User: The target is a DUF3888 domain-containing protein from Bacillaceae.

Target sequence: MKKLLVLLMGFMIFSNGHYTYAKTKTKAERVDGYFTTEDILFSIFEPKLNKIVHDQYGKEMIVNPMKVEDVAIMQKQTGKDSYNGWYEVKLSILVGEPDGDTFTDTVILEVDAPNIGGTAPRLKSEKVNGLEIKLVKYFKGS

Starting binder: GITVTGKATDDPARGVVLIEATAIDAQGRRARLVSPLKKDLGNPAKTEREAERQVFLHQRAVERYLAAQ

The two are predicted to dock like this:
Amino acid sequence: MKKLLVLLMGFMIFSNGHYTYAKTKTKAERVDGYFTTEDILFSIFEPKLNKIVHDQYGKEMIVNPMKVEDVAIMQKQTGKDSYNGWYEVKLSILVGEPDGDTFTDTVILEVDAPNIGGTAPRLKSEKVNGLEIKLVKYFKGS
Amino acid sequence: GITVTGKATDDPARGVVLIEATAIDAQGRRARLVSPLKKDLGNPAKTEREAERQVFLHQRAVERYLAAQ
Repeated sequence: MKKLLVLLMGFMIFSNGHYTYAKTKTKAERVDGYFTTEDILFSIFEPKLNKIVHDQYGKEMIVNPMKVEDVAIMQKQTGKDSYNGWYEVKLSILVGEPDGDTFTDTVILEVDAPNIGGTAPRLKSEKVNGLEIKLVKYFKGS
Repeated sequence: GITVTGKATDDPARGVVLIEATAIDAQGRRARLVSPLKKDLGNPAKTEREAERQVFLHQRAVERYLAAQ
């Protein structure tokens, strides 16, 4: 075991079974940088956002969500002591043509899940199933 | 594979940091995304951290687009 010489070196080495980038890329590594809870939400929204943007432009575009501008809680009574709850989320997103311009669009989404604001206990399942994300409104920018 | 580059460029005349990412695949197809990031003049370290975050996220967006082609 040496020391590893290997150095490391940013070099580039080496799939010798050790480092990153430096060293080898066979192990999980933490991406350096600052990331936020919005980034988690954006990754969850991404498949639906790609489809929504595709439908708005008639083709696949480069999509990068930028900011949650507003969140509202929506609620509807469904019985005497029973109600549904869901969120409306307003996002700003970047939309780019591959070799063209980038636009800043605004999207309002409805976000609903069995565990959001309802009577279904999340502790009954380790998985979050039934997450629904729907387009409420789309505003194209320039 | 896909080659991805990203950079953040100061634009003091507009008071922004310009975030840009470009990707090109083995077939020569390209993708580019660019946006202005407003500076927080009272907190330059925050601006720097946000710029690094946005460079990474722009790179992932262009890379993901080309990977889906």

Reply: All structures and binding effects discussed here are predicted by computation rather than measured in a laboratory.

User: What happens with Leu33→Phe and Ala61→Gly in the binder?

Reply: This variant comes out far behind in the prediction. In the starting binder, Leu33 on the third strand rests against target Ile62, Asn64, Leu94 and Thr102, while Ala61 on the helix meets target Asn64. The variant cannot be placed reliably, so its contacts are unknown. Phenylalanine may crowd the site or glycine may loosen the helix. The start remains the working design.

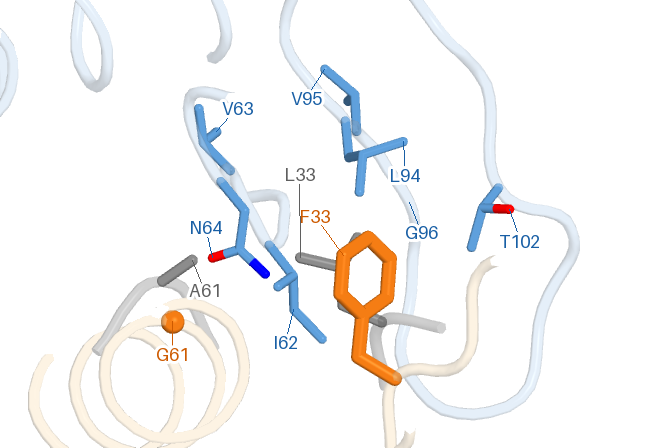
Binder Leu33→Phe and Ala61→Gly near target Ile62, Asn64, Leu94 and Thr102, with old side chains gray, new ones orange and target residues blue. Only one of the repeated predictions is pictured each time, with dashes for its possible hydrogen bonds; a bond that most other predictions lack is treated as absent in the text.

User: What about Glu50→Arg with Leu57→Ile?

Reply: The pair is predicted to impair binding and is dropped. Both helix positions originally just graze the target. Afterwards, the binder shifts, with Arg50 against target Tyr34 and Ile57 against target Phe35. Other contacts form too, but binder Leu33 leaves target Leu94. The added contacts evidently do not guarantee a better fit.

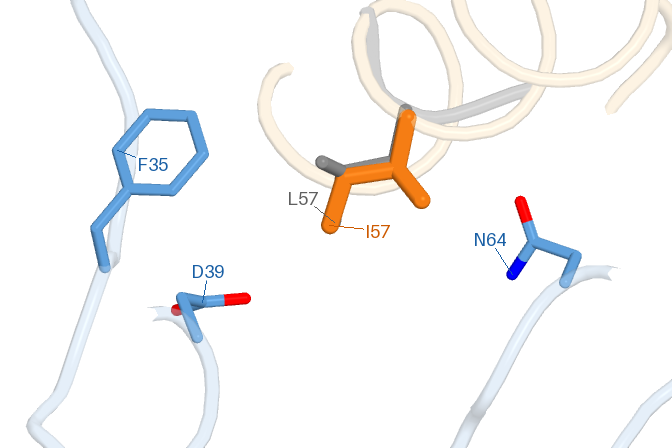
Binder Leu57→Ile beside target Phe35, Asp39 and Asn64, with the old binder overlaid on the new pose.

User: How do Leu57→Arg and Arg64→Ala fare?

Reply: They come out ahead in the prediction, and both enter the working design. Where leucine hardly reached the target, Arg57 forms salt bridges with target Asp39 and Glu46, lies against Phe42, and hydrogen-bonds to Asn64 and the backbone of Pro65. Binder position 64 gives up its own bridge to target Glu46. Binder Arg53 also gains a bridge to target Glu38, and binder His58 a hydrogen bond to target Asn64. A long, positive side chain plausibly suits this acidic patch, though the pair alone cannot assign credit.

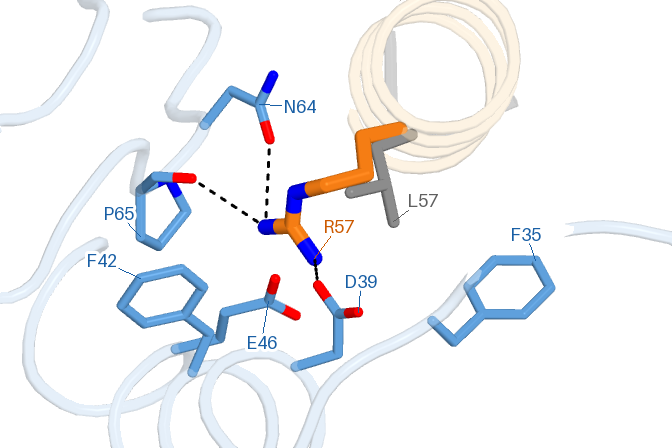
Binder Leu57→Arg among target Asp39, Phe42, Glu46, Asn64 and Pro65.

User: What do Leu33→Ser and Val62→Ala do?

Reply: They are predicted to impair binding greatly. Binder Leu33 and Val62 both lean on target Ile62, which their smaller replacements only brush. The binder moves, separating its Ala31 from target Ile62 and its His58 from target Leu94. This hydrophobic patch probably needs more nonpolar bulk to cover it.

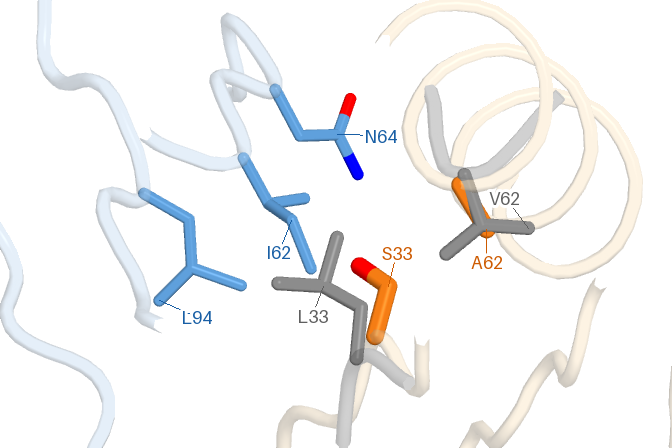
Binder Leu33→Ser and Val62→Ala near target Ile62, Asn64 and Leu94, with the old binder overlaid on the new pose.

User: And Phe56→Tyr with Arg57→Leu?

Reply: That variant falls far behind in the prediction. On the helix, Tyr56 touches target Val31 and Phe35 just as phenylalanine does. Leu57, however, loses the salt bridges to target Asp39 and Glu46, along with arginine's hydrogen bonds, and the pose shifts. The missing arginine is the likelier cause.

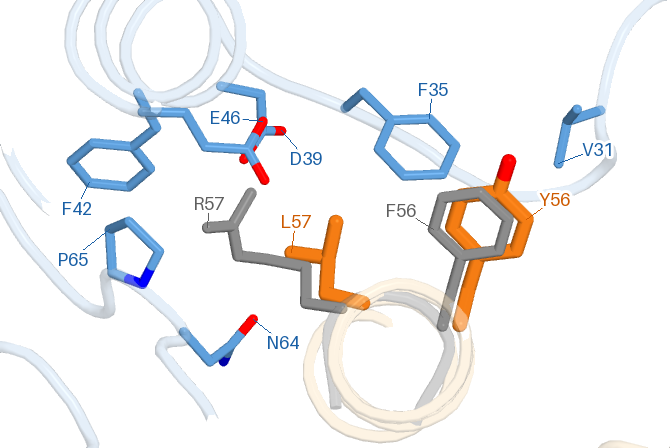
Binder Phe56→Tyr and Arg57→Leu with target Val31, Phe35, Asp39, Phe42 and Glu46.

User: What does Phe56→Arg do alone?

Reply: It is predicted to improve binding and joins the working design. Arg56 stays against target Phe35 but lets go of Val31. Binder Leu33 also loses target Leu94 and Thr102, and binder Val62 loses target Ile62, so the contacts do not explain the gain. Possibly arginine suits the spot because its stem can cover an aromatic ring while its tip stays hydrated.

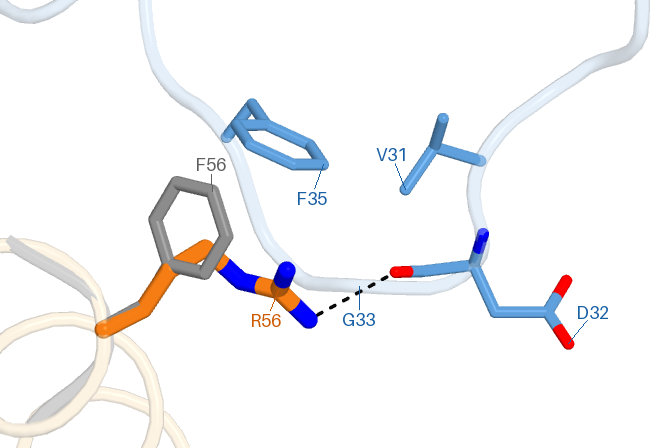
Binder Phe56→Arg near target Val31, Asp32 and Phe35, with the old binder overlaid on the new pose.

User: How about Arg57→Leu with Gln59→Met?

Reply: The prediction puts this behind the working design. Leu57 gives up the bridge to target Asp39 and the contact with Phe42. Nearby on the helix, Gln59 rests on target Tyr19, whereas Met59 only skims target Leu7. Lost charge pairing is again a reasonable explanation.

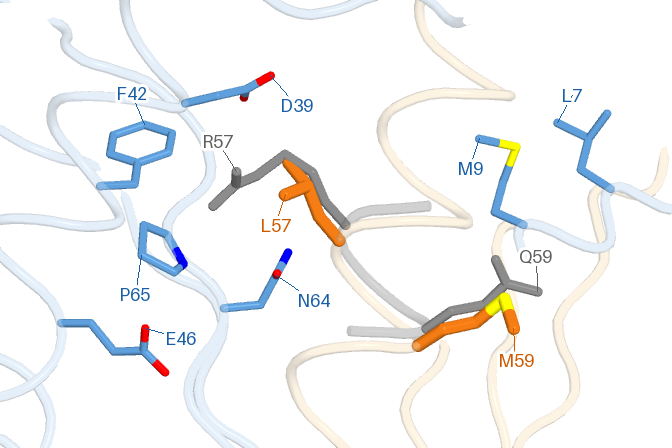
Binder Arg57→Leu and Gln59→Met with target Leu7, Asp39, Phe42 and Glu46.

User: What comes of Val4→Trp and Tyr65→Val?

Reply: Together they are predicted to impair binding. Tyr65, late in the binder's helix, spreads across target Glu60, Met61, Ile62 and Pro98, but valine reaches only Ile62. On the first strand, Val4 is marginal to the interface and Trp4 finds no lasting partner. Losing the broad aromatic ring probably matters more.

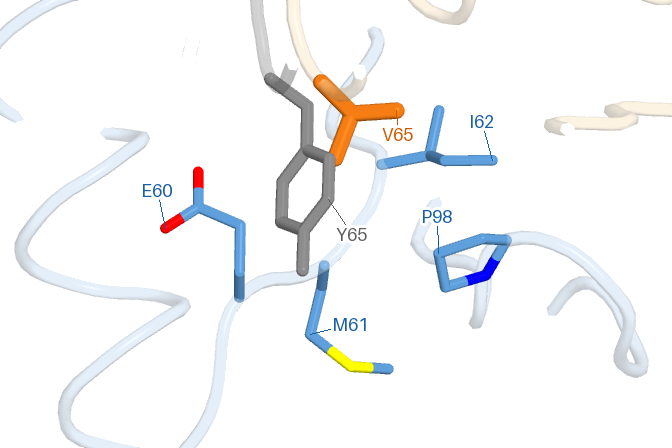
Binder Tyr65→Val beside target Glu60, Met61, Ile62 and Pro98.

User: What about Ala8→Leu and Arg32→Ile?

Reply: Predicted binding is essentially unchanged, and neither is kept. Position 32 on the third strand hydrogen-bonds to target Pro98 backbone to backbone, which isoleucine does too. On the first strand, Ala8 only brushes target Phe11, Met12 and Ile13, and Leu8 holds no contact. Neither side chain appears to contribute much.

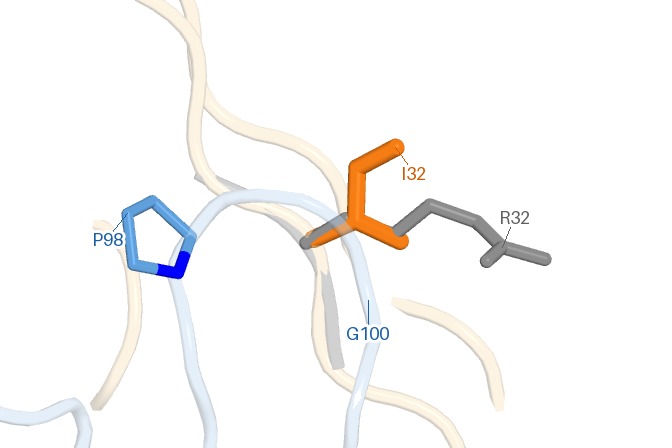
Binder Arg32→Ile near target Pro98 and Gly100, with the old binder overlaid on the new pose.

User: How does Arg56→Phe with His58→Ile compare?

Reply: It comes out behind in the prediction. Phe56 touches target Phe14 and Val31 as well as Phe35, but reverses a favorable mutation. On the helix, His58 hydrogen-bonds to target Asn64 and sits against Met66 and Leu94. Isoleucine's side chain cannot make that bond and simply rests on Asn64. Both mutations may contribute.

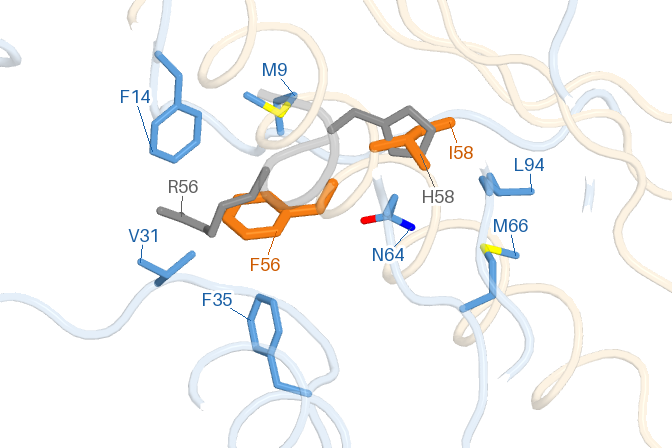
Binder Arg56→Phe and His58→Ile with target Phe14, Val31, Phe35, Asn64, Met66 and Leu94.

User: And Ala31→Val with Gln59→Trp?

Reply: These mutations are predicted to impair binding. Val31 on the third strand keeps target Ile62 and adds Pro98, but Trp59 loses glutamine's contact with target Tyr19 and finds no substitute. As the binder shifts, the backbone hydrogen bond from its Val34 to target Thr102 also goes. These losses may outweigh the added packing.

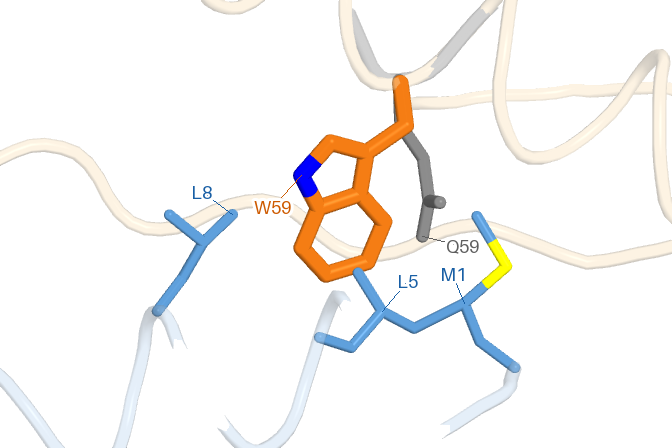
Binder Gln59→Trp with target Met1, Leu5 and Leu8, with the old binder overlaid on the new pose.

User: What happens with Leu33→Lys and Arg53→Tyr?

Reply: The variant lands far behind in the prediction, with no trustworthy placement on the target. In the working design, Leu33 meets target Ile62 and Asn64. Arg53 on the helix bridges to target Glu38 and Asp39, hydrogen-bonds to Thr36 and lies against Tyr34. Putting a charge on a largely hydrophobic patch and removing one from an acidic patch could each be costly.

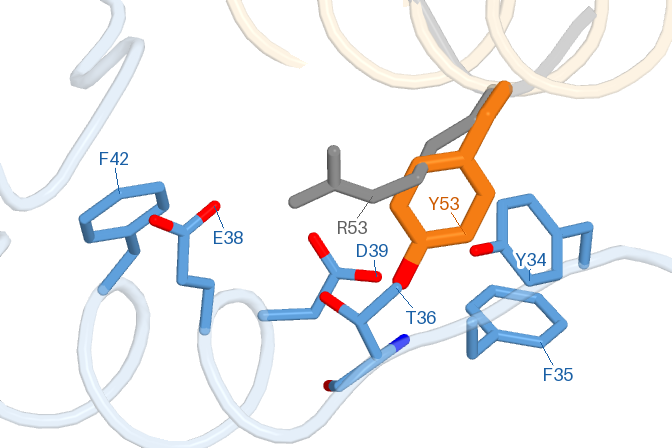
Binder Arg53→Tyr near target Tyr34, Thr36, Glu38 and Asp39, with the variant overlaid on the earlier pose.

User: What do Gln54→Trp and Arg60→His do?

Reply: They are predicted to impair binding severely. Helix position 54 trades target Met66 for Asn64, position 60 loses its salt bridge to target Glu46, and the binder adopts a different pose. Tryptophan may be too bulky here, while histidine is shorter than arginine and mostly uncharged.

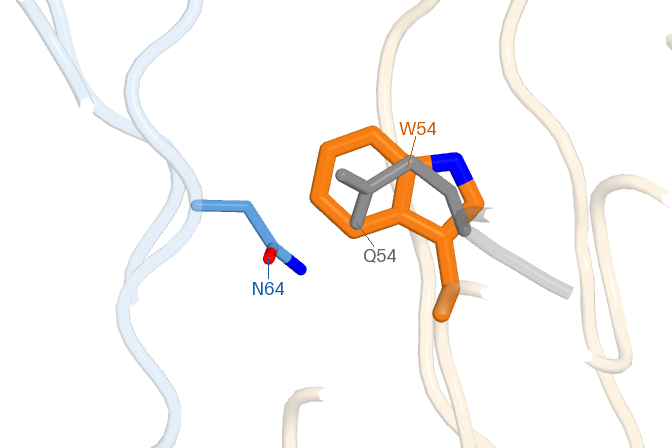
Binder Gln54→Trp beside target Asn64, with the old binder overlaid on the new pose.

User: How about Lys7→Thr?

Reply: It comes out roughly level in the prediction and is not adopted. Lys7 on the first strand only grazes target Ser15 and Asn16, and threonine has no stable partner. Binder Arg30 picks up target Asp99 as the pose shifts, without evident benefit.

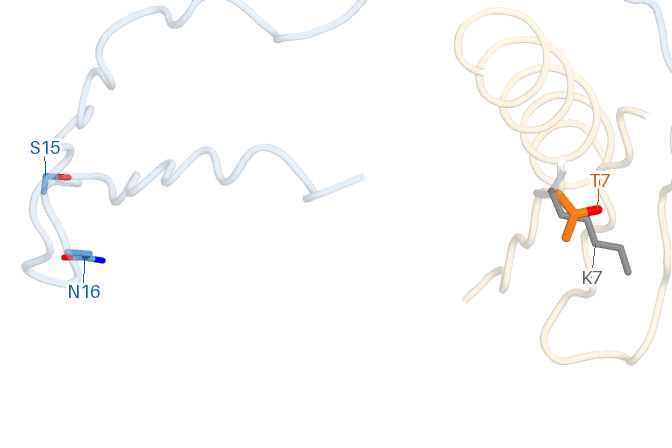
Binder Lys7→Thr near target Ser15 and Asn16.

User: What does Arg57→Leu do by itself?

Reply: It falls far behind in the prediction. The bridge to target Asp39 and the contact with Phe42 disappear. The binder shifts, parting its Val34 from target Thr102 and its His58 from target Met66. This isolates the value of Arg57, probably its charge and reach. The contacts do not explain why the setback is smaller alongside Gln59→Met.

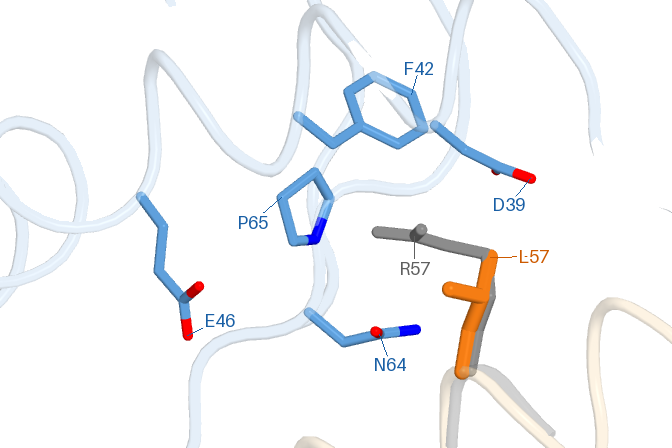
Binder Arg57→Leu among target Asp39, Phe42, Glu46, Asn64 and Pro65.

User: What about Val34→Pro and Gly42→Asp?

Reply: The pair is predicted to improve binding, and both are carried forward. On the third strand, Pro34 replaces valine's backbone hydrogen bond to target Thr102 with packing against Gly100 and Thr102. The binder resettles: its Arg32 meets target Gly100, its Leu33 trades target Asn64 for Leu94, and its Val62 takes over from Ala31 on target Ile62. Loop position 42 has no persistent contact before or after. Proline's ring may fit this surface well, but an indirect effect of aspartate cannot be excluded.

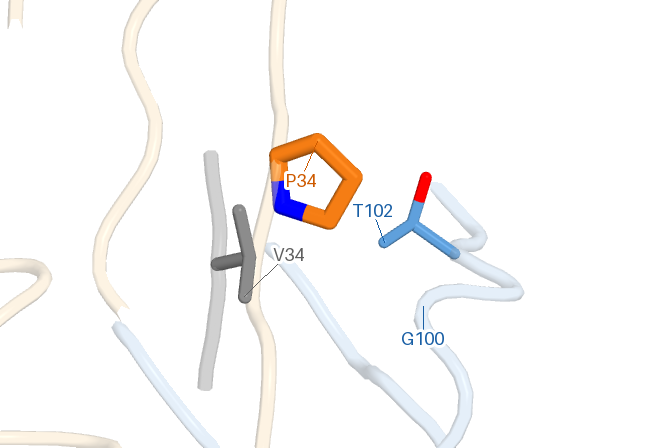
Binder Val34→Pro beside target Gly100 and Thr102.

User: Which design is best overall?

Reply: The one carrying Val34→Pro, Gly42→Asp, Phe56→Arg, Leu57→Arg and Arg64→Ala. It comes out far ahead of the start in the prediction, with a confidently modelled interface.

Final binder: GITVTGKATDDPARGVVLIEATAIDAQGRRARLPSPLKKDLDNPAKTEREAERQVRRHQRAVEAYLAAQ

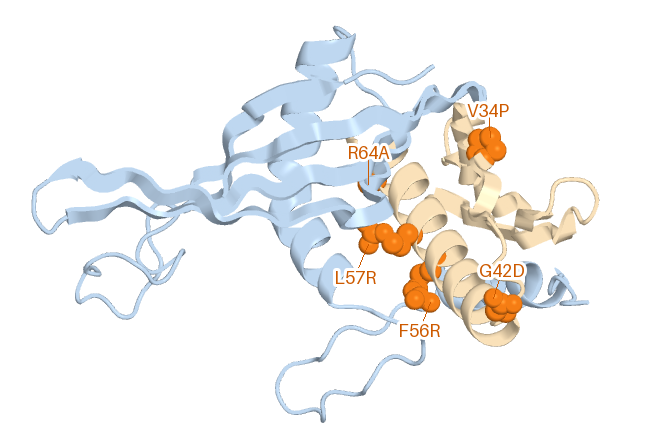
The whole final complex, with the target pale blue, the binder pale orange and side chains that differ from the start as orange spheres.

User: What does this target want from a binder?

Reply: The predictions favor a helix that presents arginines to the target's acidic Glu38, Asp39 and Glu46. Binder Arg57 has the clearest support, and Arg53 bridges to the same patch. At binder position 56, beside target Phe35, arginine is preferred to phenylalanine.

They also favor nonpolar cover for target Ile62 and Leu94, supplied by binder Leu33, Val62 and the broad ring of Tyr65. Binder His58 adds a hydrogen bond to target Asn64, and binder Pro34 fits against target Gly100 and Thr102. These preferences come from paired mutations, so each is less certain.

The clearest thing to avoid is leucine at binder position 57. Variants that make position 33 aromatic, small or charged, shrink Tyr65, or put tryptophan at 54 or 59 also have weaker predicted binding, while the changes tried at 7, 8 and 32 make little difference.